Q: Let's start with Trp20 of the target, a broad aromatic side chain on a surface loop. The target is a DUF6876 domain-containing protein from Elizabethkingia, and the binder is a small helical protein. What meets that tryptophan?
Target: MPKIKVNSANKNFIRSHSKWELYRFLDINITIGVKQLIDECDDIRKMIFSIRSNQKNIPIVEKFQIWNLKRLEPKICHFSLICDNGKGKILFSEVIDIFDFKYDELKLYSFGEIVVFP
Starting binder: NELSPEEIKAALLIYFVRLMFMEYLGKSEEEIEAVKDEFLAEIKKNPKAFKEYAKENKKELKEKFGDAFEDYAKEFLGV

Predicted starting complex, target first:
């Protein structure tokens, strides 16, 4: 089946709620599931770096952040990275290149220096 | 089945973030209660350790989570 179906990383990595570890990575805390995703695809660290580095461009009152990584076109390494507040407001947007990522989208929640899968 | 201090901290922070997001986003009562039940089950494995961690780190947890910390600490930990 070609890329008609959106293949989400979330369905493949939202698993181990019985393993309680937080890893300090790029000055934020990530769960073991997020770390495993980076282990599988190193370039996902660019998304984590962007989450950390762009906090200065998001109003301090926006504590609930939903970060959406979406492939722009099939078989191309260009992804949109969009942060929204879960209430219809886009807080940040950019295009980044993620090489060798086998999924078409990834959603992460960020609250205070903690990043988790939904 | 006994959690280390690092695991107790991680579980508490992860569940607070998950529950806060679910409530903020308006998830169903059924979905939220399922996650609350998961958290309670983890707490029952080490109830004293969870209580002590929350008490010892109250200032930091209140600063990070605001009023939600007080509500969750009371509901789940009785503190």

A: Mostly the binder's helix 1. Ala10, Ala11, Ile14 and Tyr15 lie against Trp20, with Leu3 and Glu7 nearby, and Glu42 of helix 2 adds a hydrogen bond. Further along helix 1, Phe21 sits among the target's Phe64, Gln65, Tyr109 and Ser110, and Tyr24 reaches Phe64, Asn85 and Lys87. Everything here, structures and binding outcomes alike, comes from computation, not from the bench, so whether any design really binds is unknown. Each candidate alters the best design so far and replaces it only if it is predicted to bind better.

Q: The first candidate carries E6F/Y24I, both in helix 1. Pick the right word for its binding: stronger or weaker?

A: Weaker, and by a large margin, in the prediction. Tyr24 starts out packed on Phe64, Asn85 and Lys87, with its side chain hydrogen-bonded to the backbone of Asn85 and its own backbone bonded to Lys87. Ile24 keeps only Phe64. Phe6 gains Glu21 and Leu22 of the target, where Glu6 had little contact. Isoleucine cannot form the side-chain hydrogen bond, which probably hurts, though the two mutations are not separated.

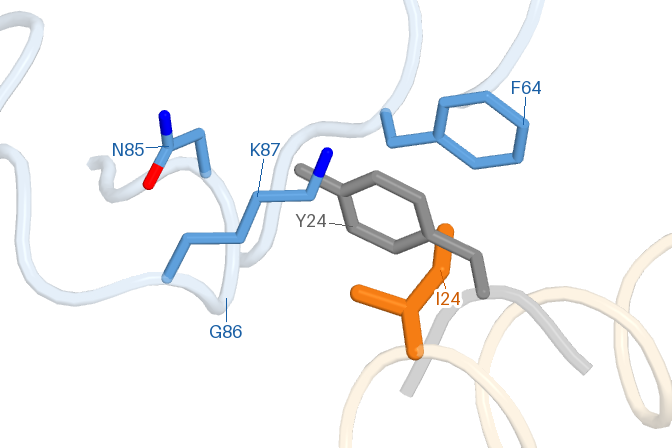
Close-up of Y24I, with the old side chain in gray, the new one in orange and the target's Phe64, Asn85, Gly86 and Lys87 in blue. The close-ups each come from a single predicted structure, whose polar contacts are dashed; the text counts only contacts that most of the models share.

Q: Is F21Q/Y24A, two changes near the end of helix 1, neutral as far as binding goes?

A: No, it's detrimental, and the predicted loss is large. The whole binder settles differently on the target. Gln21 now lies against the target's Glu21 and Leu22 instead of the Phe64 and Tyr109 region, and Ala24 has no lasting contact. A likely reason is that a polar side chain and a very small one cannot replace two large aromatic ones, but the shifted pose prevents a finer comparison.

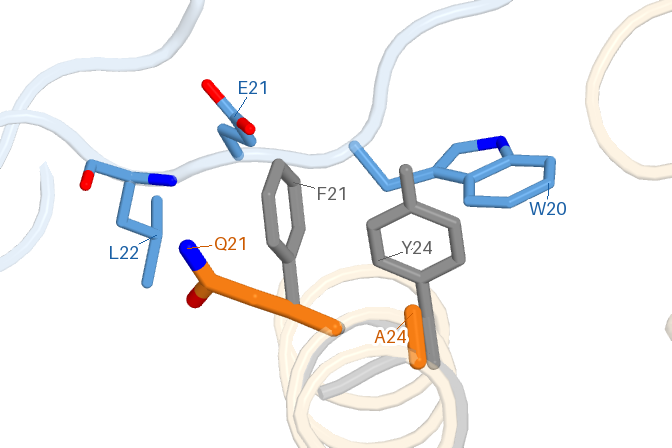
Close-up of F21Q and Y24A, with the old binder laid onto the new pose and the target's Trp20, Glu21 and Leu22 shown.

Q: Where does the A10V/Y24H variant land relative to the best design so far?

A: On par, according to the prediction, so neither mutation is carried forward. Val10 touches the same target residues as Ala10 did: Trp20, Glu21 and Leu22. His24 keeps Phe64, Lys87 and both hydrogen bonds, losing only the packing on Asn85. Histidine is also an aromatic ring that can hydrogen-bond, which may be why it substitutes well for tyrosine. Some contacts made by Leu13, Ile14 and Val17 disappear, without a clear predicted cost.

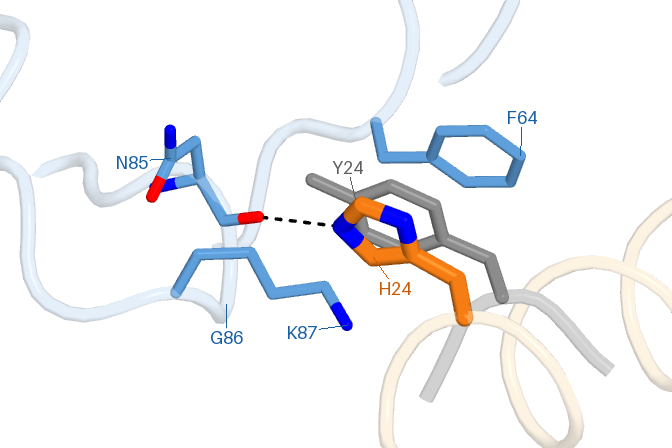
Close-up of Y24H beside the target's Phe64, Asn85, Gly86 and Lys87.

Q: Would you expect L3Y/F21I, one change in the leading loop and one in helix 1, to help this binder engage the target?

A: No, it should hinder engagement badly, by the prediction. Tyr3 still packs on Trp20, as Leu3 did. Ile21 keeps Phe64 and Tyr109 and gains Phe111, but loses Gln65 and Ser110. Nearby, Met20 lets go of Phe64 and Tyr24 lets go of Asn85. Isoleucine is smaller than phenylalanine and has no ring, so it probably fills this aromatic site less well.

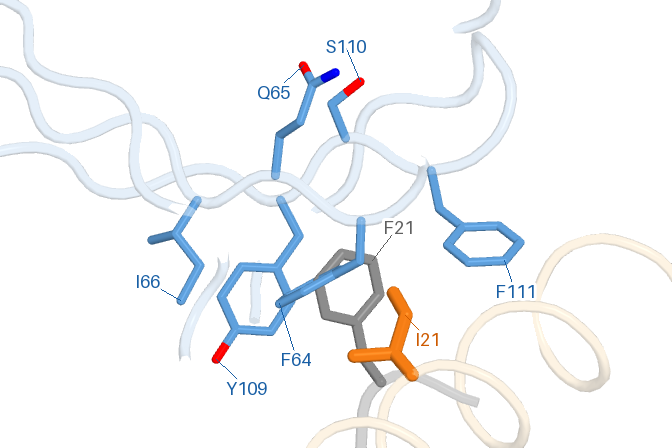
Close-up of F21I with the target's Phe64, Gln65, Ile66, Tyr109, Ser110 and Phe111.

Q: I would like to know how A10F/A11I, two neighbours in helix 1, compares with the best design so far in its affinity for the target.

A: It falls far short of the reference in predicted affinity. Phe10 keeps the target's Glu21 and Leu22 but no longer touches Trp20, while Ile11 stays on Trp20. The binder's Glu7 leaves Trp20 and ends up close to the target's Glu21, where two negative charges should repel. The added bulk probably crowds a closely packed stretch of helix, though the pair doesn't show which mutation matters more.

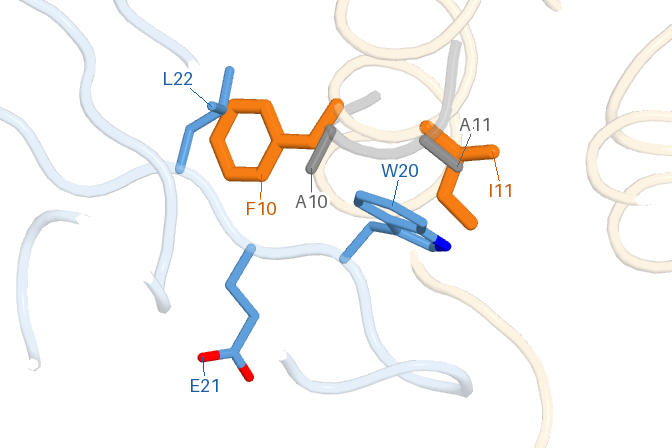
Close-up of A10F and A11I with the target's Trp20, Glu21 and Leu22.

Q: Does the A11V/M20F variant, again altered only in helix 1, hold on to the target more tightly?

A: Seemingly not; its predicted grip loosens a great deal. The contacts explain little of this. Val11 packs on Trp20 just as Ala11 did, and Phe20 touches the same Phe64 and Phe111 as Met20. Phe21 even gains Phe111, while Tyr24 loses Asn85. Perhaps the rigid ring of Phe20 fits less easily than the flexible methionine.

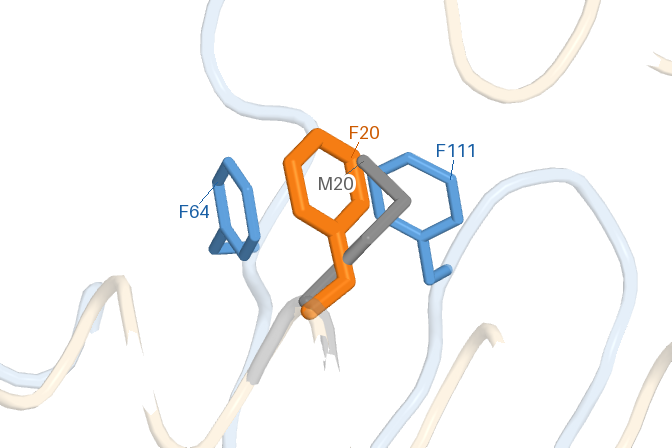
Close-up of M20F with the target's Phe64 and Phe111.

Q: Pick the right word for the I14R/F21H variant's binding: stronger or weaker?

A: Weaker, by a wide predicted margin. Ile14 normally packs on Trp20, Leu22 and Thr31, and Phe21 on Phe64, Gln65, Tyr109 and Ser110. For Arg14 and His21 the model offers no placement worth trusting, so new contacts can't be compared with old. Still, placing a charged side chain where a greasy one sat is a plausible part of the problem.

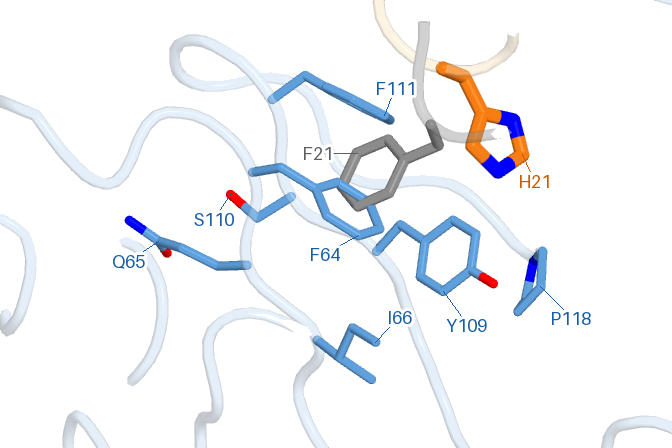
Close-up of F21H with the target's Phe64, Gln65, Ile66, Tyr109, Ser110, Phe111 and Pro118.

Q: Is Y15A/R18H, which changes two more helix 1 positions, neutral as far as binding goes?

A: No, it's beneficial by the prediction, and this candidate becomes the best design so far. Ala15 still touches Trp20, as Tyr15 did. Arg18 had packed on the target's His17; His18 instead hydrogen-bonds to Ser16 and packs on Ser16 and Val116. Ile14 gains Ser16 and Glu21, and Val17 gains Val116. Some Trp20 contacts vanish, including the hydrogen bond from Glu42. The smaller side chains may let the helix sit more snugly, but the two mutations can't be credited separately.

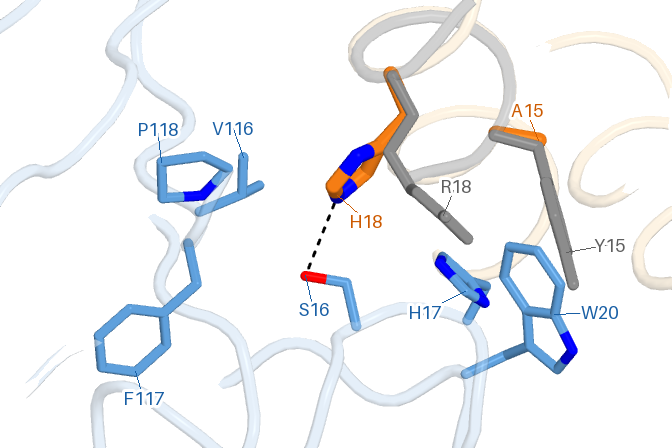
Close-up of R18H and Y15A with the target's Ser16, His17, Trp20, Val116, Phe117 and Pro118.

Q: With Ala15 and His18 now in place, where does F21T/E38L land relative to the best design so far? Position 38 is in helix 2.

A: Well below it, in the prediction. Thr21 keeps Phe64 and Tyr109 but loses Gln65 and Ser110. Glu38 had packed on and hydrogen-bonded to the target's His17; Leu38 has no lasting contact. Ile14 also gives up Ser16 and Glu21. Threonine is small and leucine can't hydrogen-bond through its side chain, so both losses may contribute.

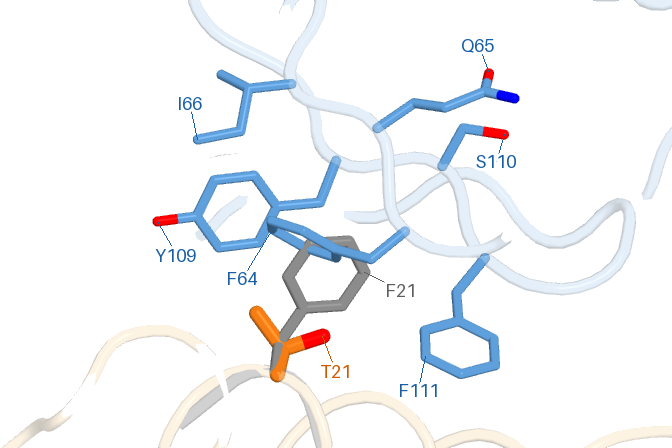
Close-up of F21T with the target's Phe64, Gln65, Ile66, Tyr109, Ser110 and Phe111.

Q: Would you expect A15M/F39L, in helices 1 and 2, to help this binder engage the target?

A: No, engagement seems unaffected in the prediction, and the best design so far stays as it is. Met15 packs on Trp20, as Ala15 does. Phe39 had also touched Trp20, and Leu39 doesn't. Leu3 and Ala10 gain Trp20, and His18 gains a hydrogen bond to the backbone of Phe117, while Ile14 loses Ser16 and Glu21 and Val17 loses Val116. These gains and losses may simply offset each other.

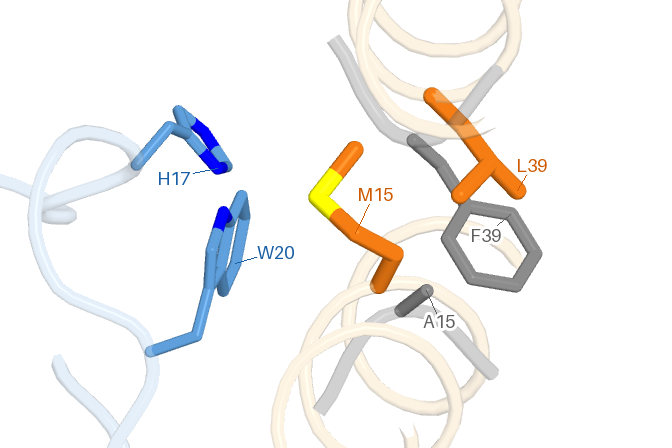
Close-up of A15M and F39L with the target's His17 and Trp20.

Q: How does the I14Y/F21I variant compare with the best design so far in its affinity for the target?

A: It falls far short of the reference, as predicted. Tyr14 keeps Trp20, Leu22 and Thr31 but loses Ser16 and Glu21. Ile21 exchanges Gln65 and Ser110 for Phe111. His18 also loses its hydrogen bond to Ser16. Tyrosine is bulkier than isoleucine and may push on its surroundings, while position 21 again lacks its ring; the pair leaves their shares unknown.

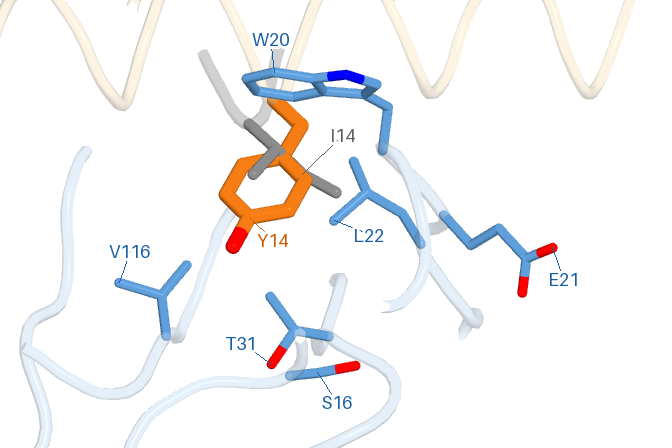
Close-up of I14Y with the target's Ser16, Trp20, Glu21, Leu22, Thr31 and Val116.

Q: Does the F21I/L25H variant, changed one helical turn apart, hold on to the target more tightly?

A: Seemingly not; its grip loosens greatly in the prediction. Leu25 had packed on Ile66, Gly86 and Tyr109, next to Phe21's own site. Neither Ile21 nor His25 is placed reliably in the model, so the contacts can't say what goes wrong. Replacing greasy leucine with more polar histidine may add to the cost.

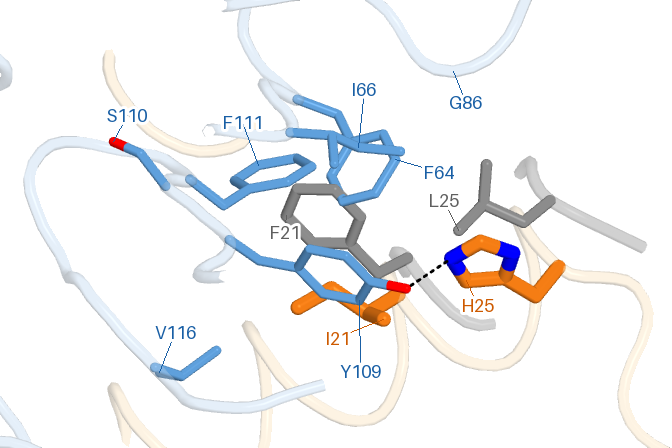
Close-up of F21I and L25H with the target's Phe64, Ile66, Gly86, Tyr109, Ser110, Phe111 and Val116.

Q: Pick the right word for the A11V/V35M variant's binding: stronger or weaker? Position 35 is in helix 2.

A: Stronger, by the prediction, so Val11 and Met35 join the best design so far. Val11 stays packed on Trp20. Val35 had touched His17, and Met35 has only marginal contact with Lys19 and Trp20. Around them, Glu38 forms a salt bridge with the target's Lys19 and Glu42 regains its hydrogen bond to Trp20, while contacts with Ser16 are lost. The new pairing of opposite charges may help, but the mutations arrive together and share the credit.

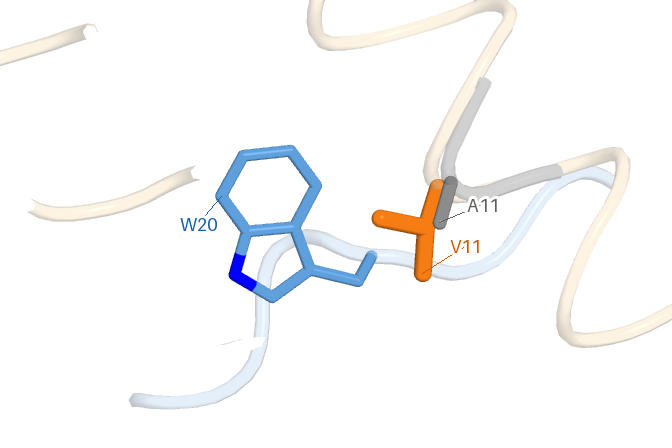
Close-up of A11V with the target's Trp20.

Q: Is E52K/D67E, in helices 3 and 4, neutral as far as binding goes?

A: Yes, neutral in the prediction, and not carried forward. Neither position has a lasting target contact before or after. E52K reverses a charge and D67E keeps one, but both lie away from the interface, which probably explains the small effect.

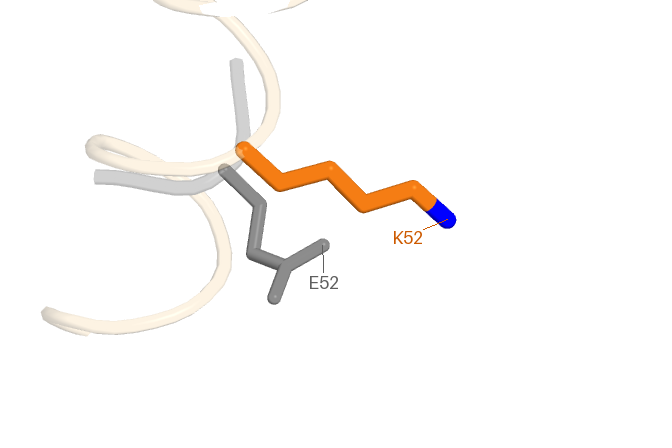
Close-up of E52K, with no target residue close enough to be shown.

Q: Where does H18R/Y24K land relative to the best design so far?

A: Far below it, in the prediction. Arg18 hydrogen-bonds to the backbone of Phe117 but gives up His18's packing on Val116. Lys24 keeps Phe64, yet loses both of Tyr24's hydrogen bonds and sits near the target's Lys87. Two positive charges so close should repel, which probably accounts for part of the loss.

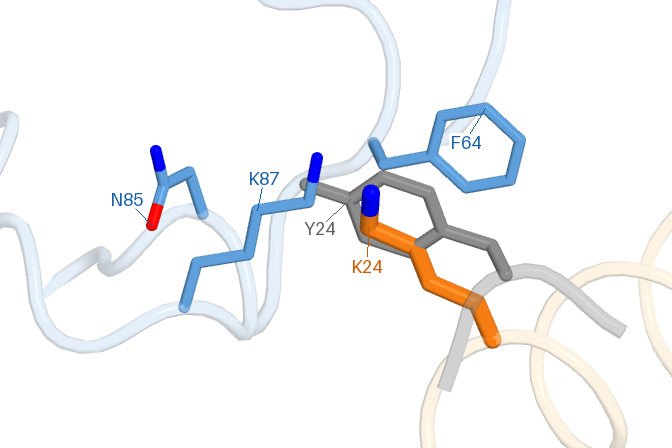
Close-up of Y24K with the target's Phe64, Asn85 and Lys87.

Q: Would you expect L25T/E42D to help this binder engage the target?

A: No, it should hinder engagement severely, according to the prediction. Thr25 retains only a marginal touch on Tyr109, losing Ile66 and Gly86. Asp42 keeps the hydrogen bond to Trp20 but not the packing. Elsewhere, Tyr24's backbone bond to Lys87 and Lys64's hydrogen bond to the backbone of Gly112 disappear. Both new side chains are smaller, so they probably cover less of the target.

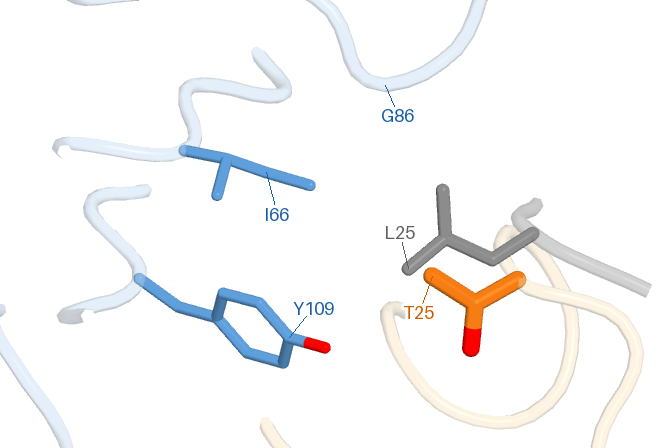
Close-up of L25T with the target's Ile66, Gly86 and Tyr109.

Q: How does F21L/F65Y, in helices 1 and 3, compare with the best design so far in its affinity for the target?

A: It falls far short of the reference in the prediction. Leu21 keeps Phe64 and Tyr109 but loses Gln65 and Ser110. Tyr65 holds Phe111 and adds Ile114. Met20 loses Phe64, and Lys64 loses its bond to Gly112. Leucine is greasy but lacks phenylalanine's ring, a likely weakness here, though F65Y may also play a part.

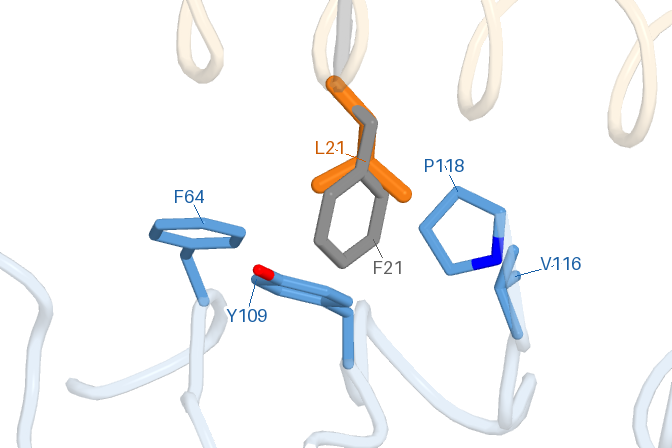
Close-up of F21L, with the old binder laid onto the new pose and the target's Phe64, Tyr109, Val116 and Pro118 shown.

Q: Does the H18F/K64D variant hold on to the target more tightly?

A: Seemingly not; its predicted grip loosens markedly. Phe18 keeps Val116 and even adds Pro118. Lys64 had hydrogen-bonded to the backbone of Gly112, whereas Asp64 only grazes Phe111. Losing that bond as the charge reverses is a plausible cause, but H18F can't be cleared.

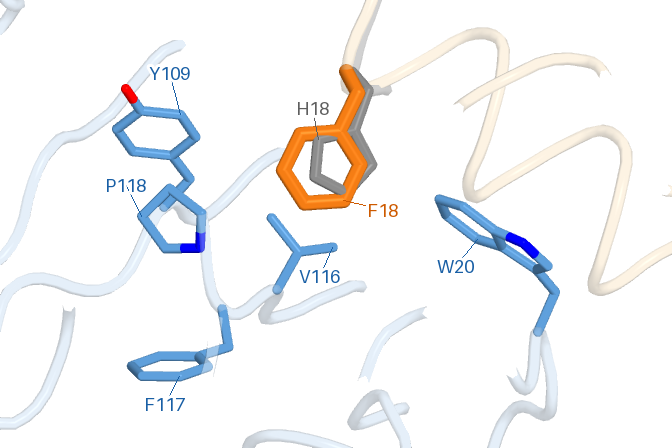
Close-up of H18F with the target's Trp20, Tyr109, Val116, Phe117 and Pro118.

Q: Pick the right word for the L13Y/I14S variant's binding: stronger or weaker?

A: Weaker, plainly so in the prediction. Tyr13 keeps Leu13's contacts with Leu22 and Ile114. Ser14 holds only Trp20, where Ile14 also packed on Glu21, Leu22 and Thr31, and Glu42 loses its hydrogen bond to Trp20. Serine is small and polar, so it probably leaves a greasy patch poorly covered.

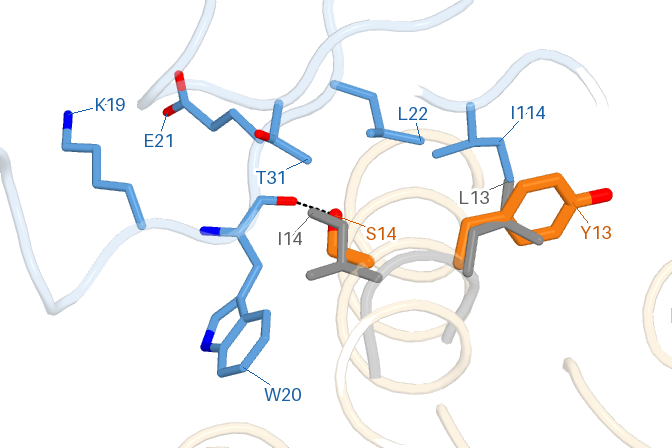
Close-up of I14S and L13Y with the target's Lys19, Trp20, Glu21, Leu22, Thr31 and Ile114.

Q: That is the full set. Which design comes out best overall?

A: The one carrying Y15A/R18H and A11V/V35M. It is predicted to bind far more strongly than the starting design, and its modelled interface is confident.
Final binder: NELSPEEIKAVLLIAFVHLMFMEYLGKSEEEIEAMKDEFLAEIKKNPKAFKEYAKENKKELKEKFGDAFEDYAKEFLGV

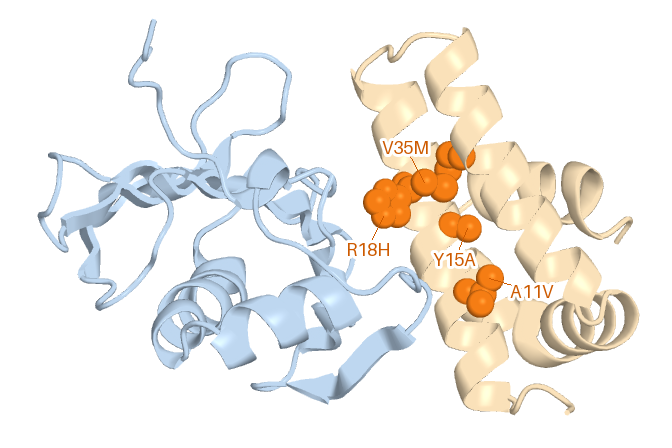
The whole final complex, with the target in pale blue, the binder in pale orange and the side chains that differ from the start as orange spheres.

Q: What, then, does this target want from a binder?

A: The predictions favor one helix carrying most of the interface, with helices 2 and 3 supporting it. At position 21, keep phenylalanine for the site around Phe64 and Tyr109: glutamine, isoleucine, histidine, threonine and leucine all come with large predicted losses, though always beside another mutation. At 24, favor an aromatic side chain that can hydrogen-bond to the backbone of Asn85. Tyrosine does this and histidine seems tolerated, while isoleucine, alanine and lysine appear in much weaker candidates. Avoid a positive charge there, near Lys87.

Against Trp20 and Leu22, position 14 favors isoleucine over arginine, tyrosine or serine, and position 25 favors leucine over histidine or threonine. Positions 10, 11 and 15 face the Trp20 region and suit modest side chains: valine looks acceptable at 10 and works at 11 in the final design, and methionine is tolerated at 15. Phenylalanine at 10 together with isoleucine at 11 is best avoided.

Histidine at 18 belongs to the best design, while arginine and phenylalanine there appear only in weaker pairs. On the supporting helices, the predictions favor keeping Glu38 near Lys19, Glu42 on Trp20 and Lys64 at the backbone of Gly112, though no mutation tests any of these alone. Changes far from the interface, such as those at 52 and 67, offer little.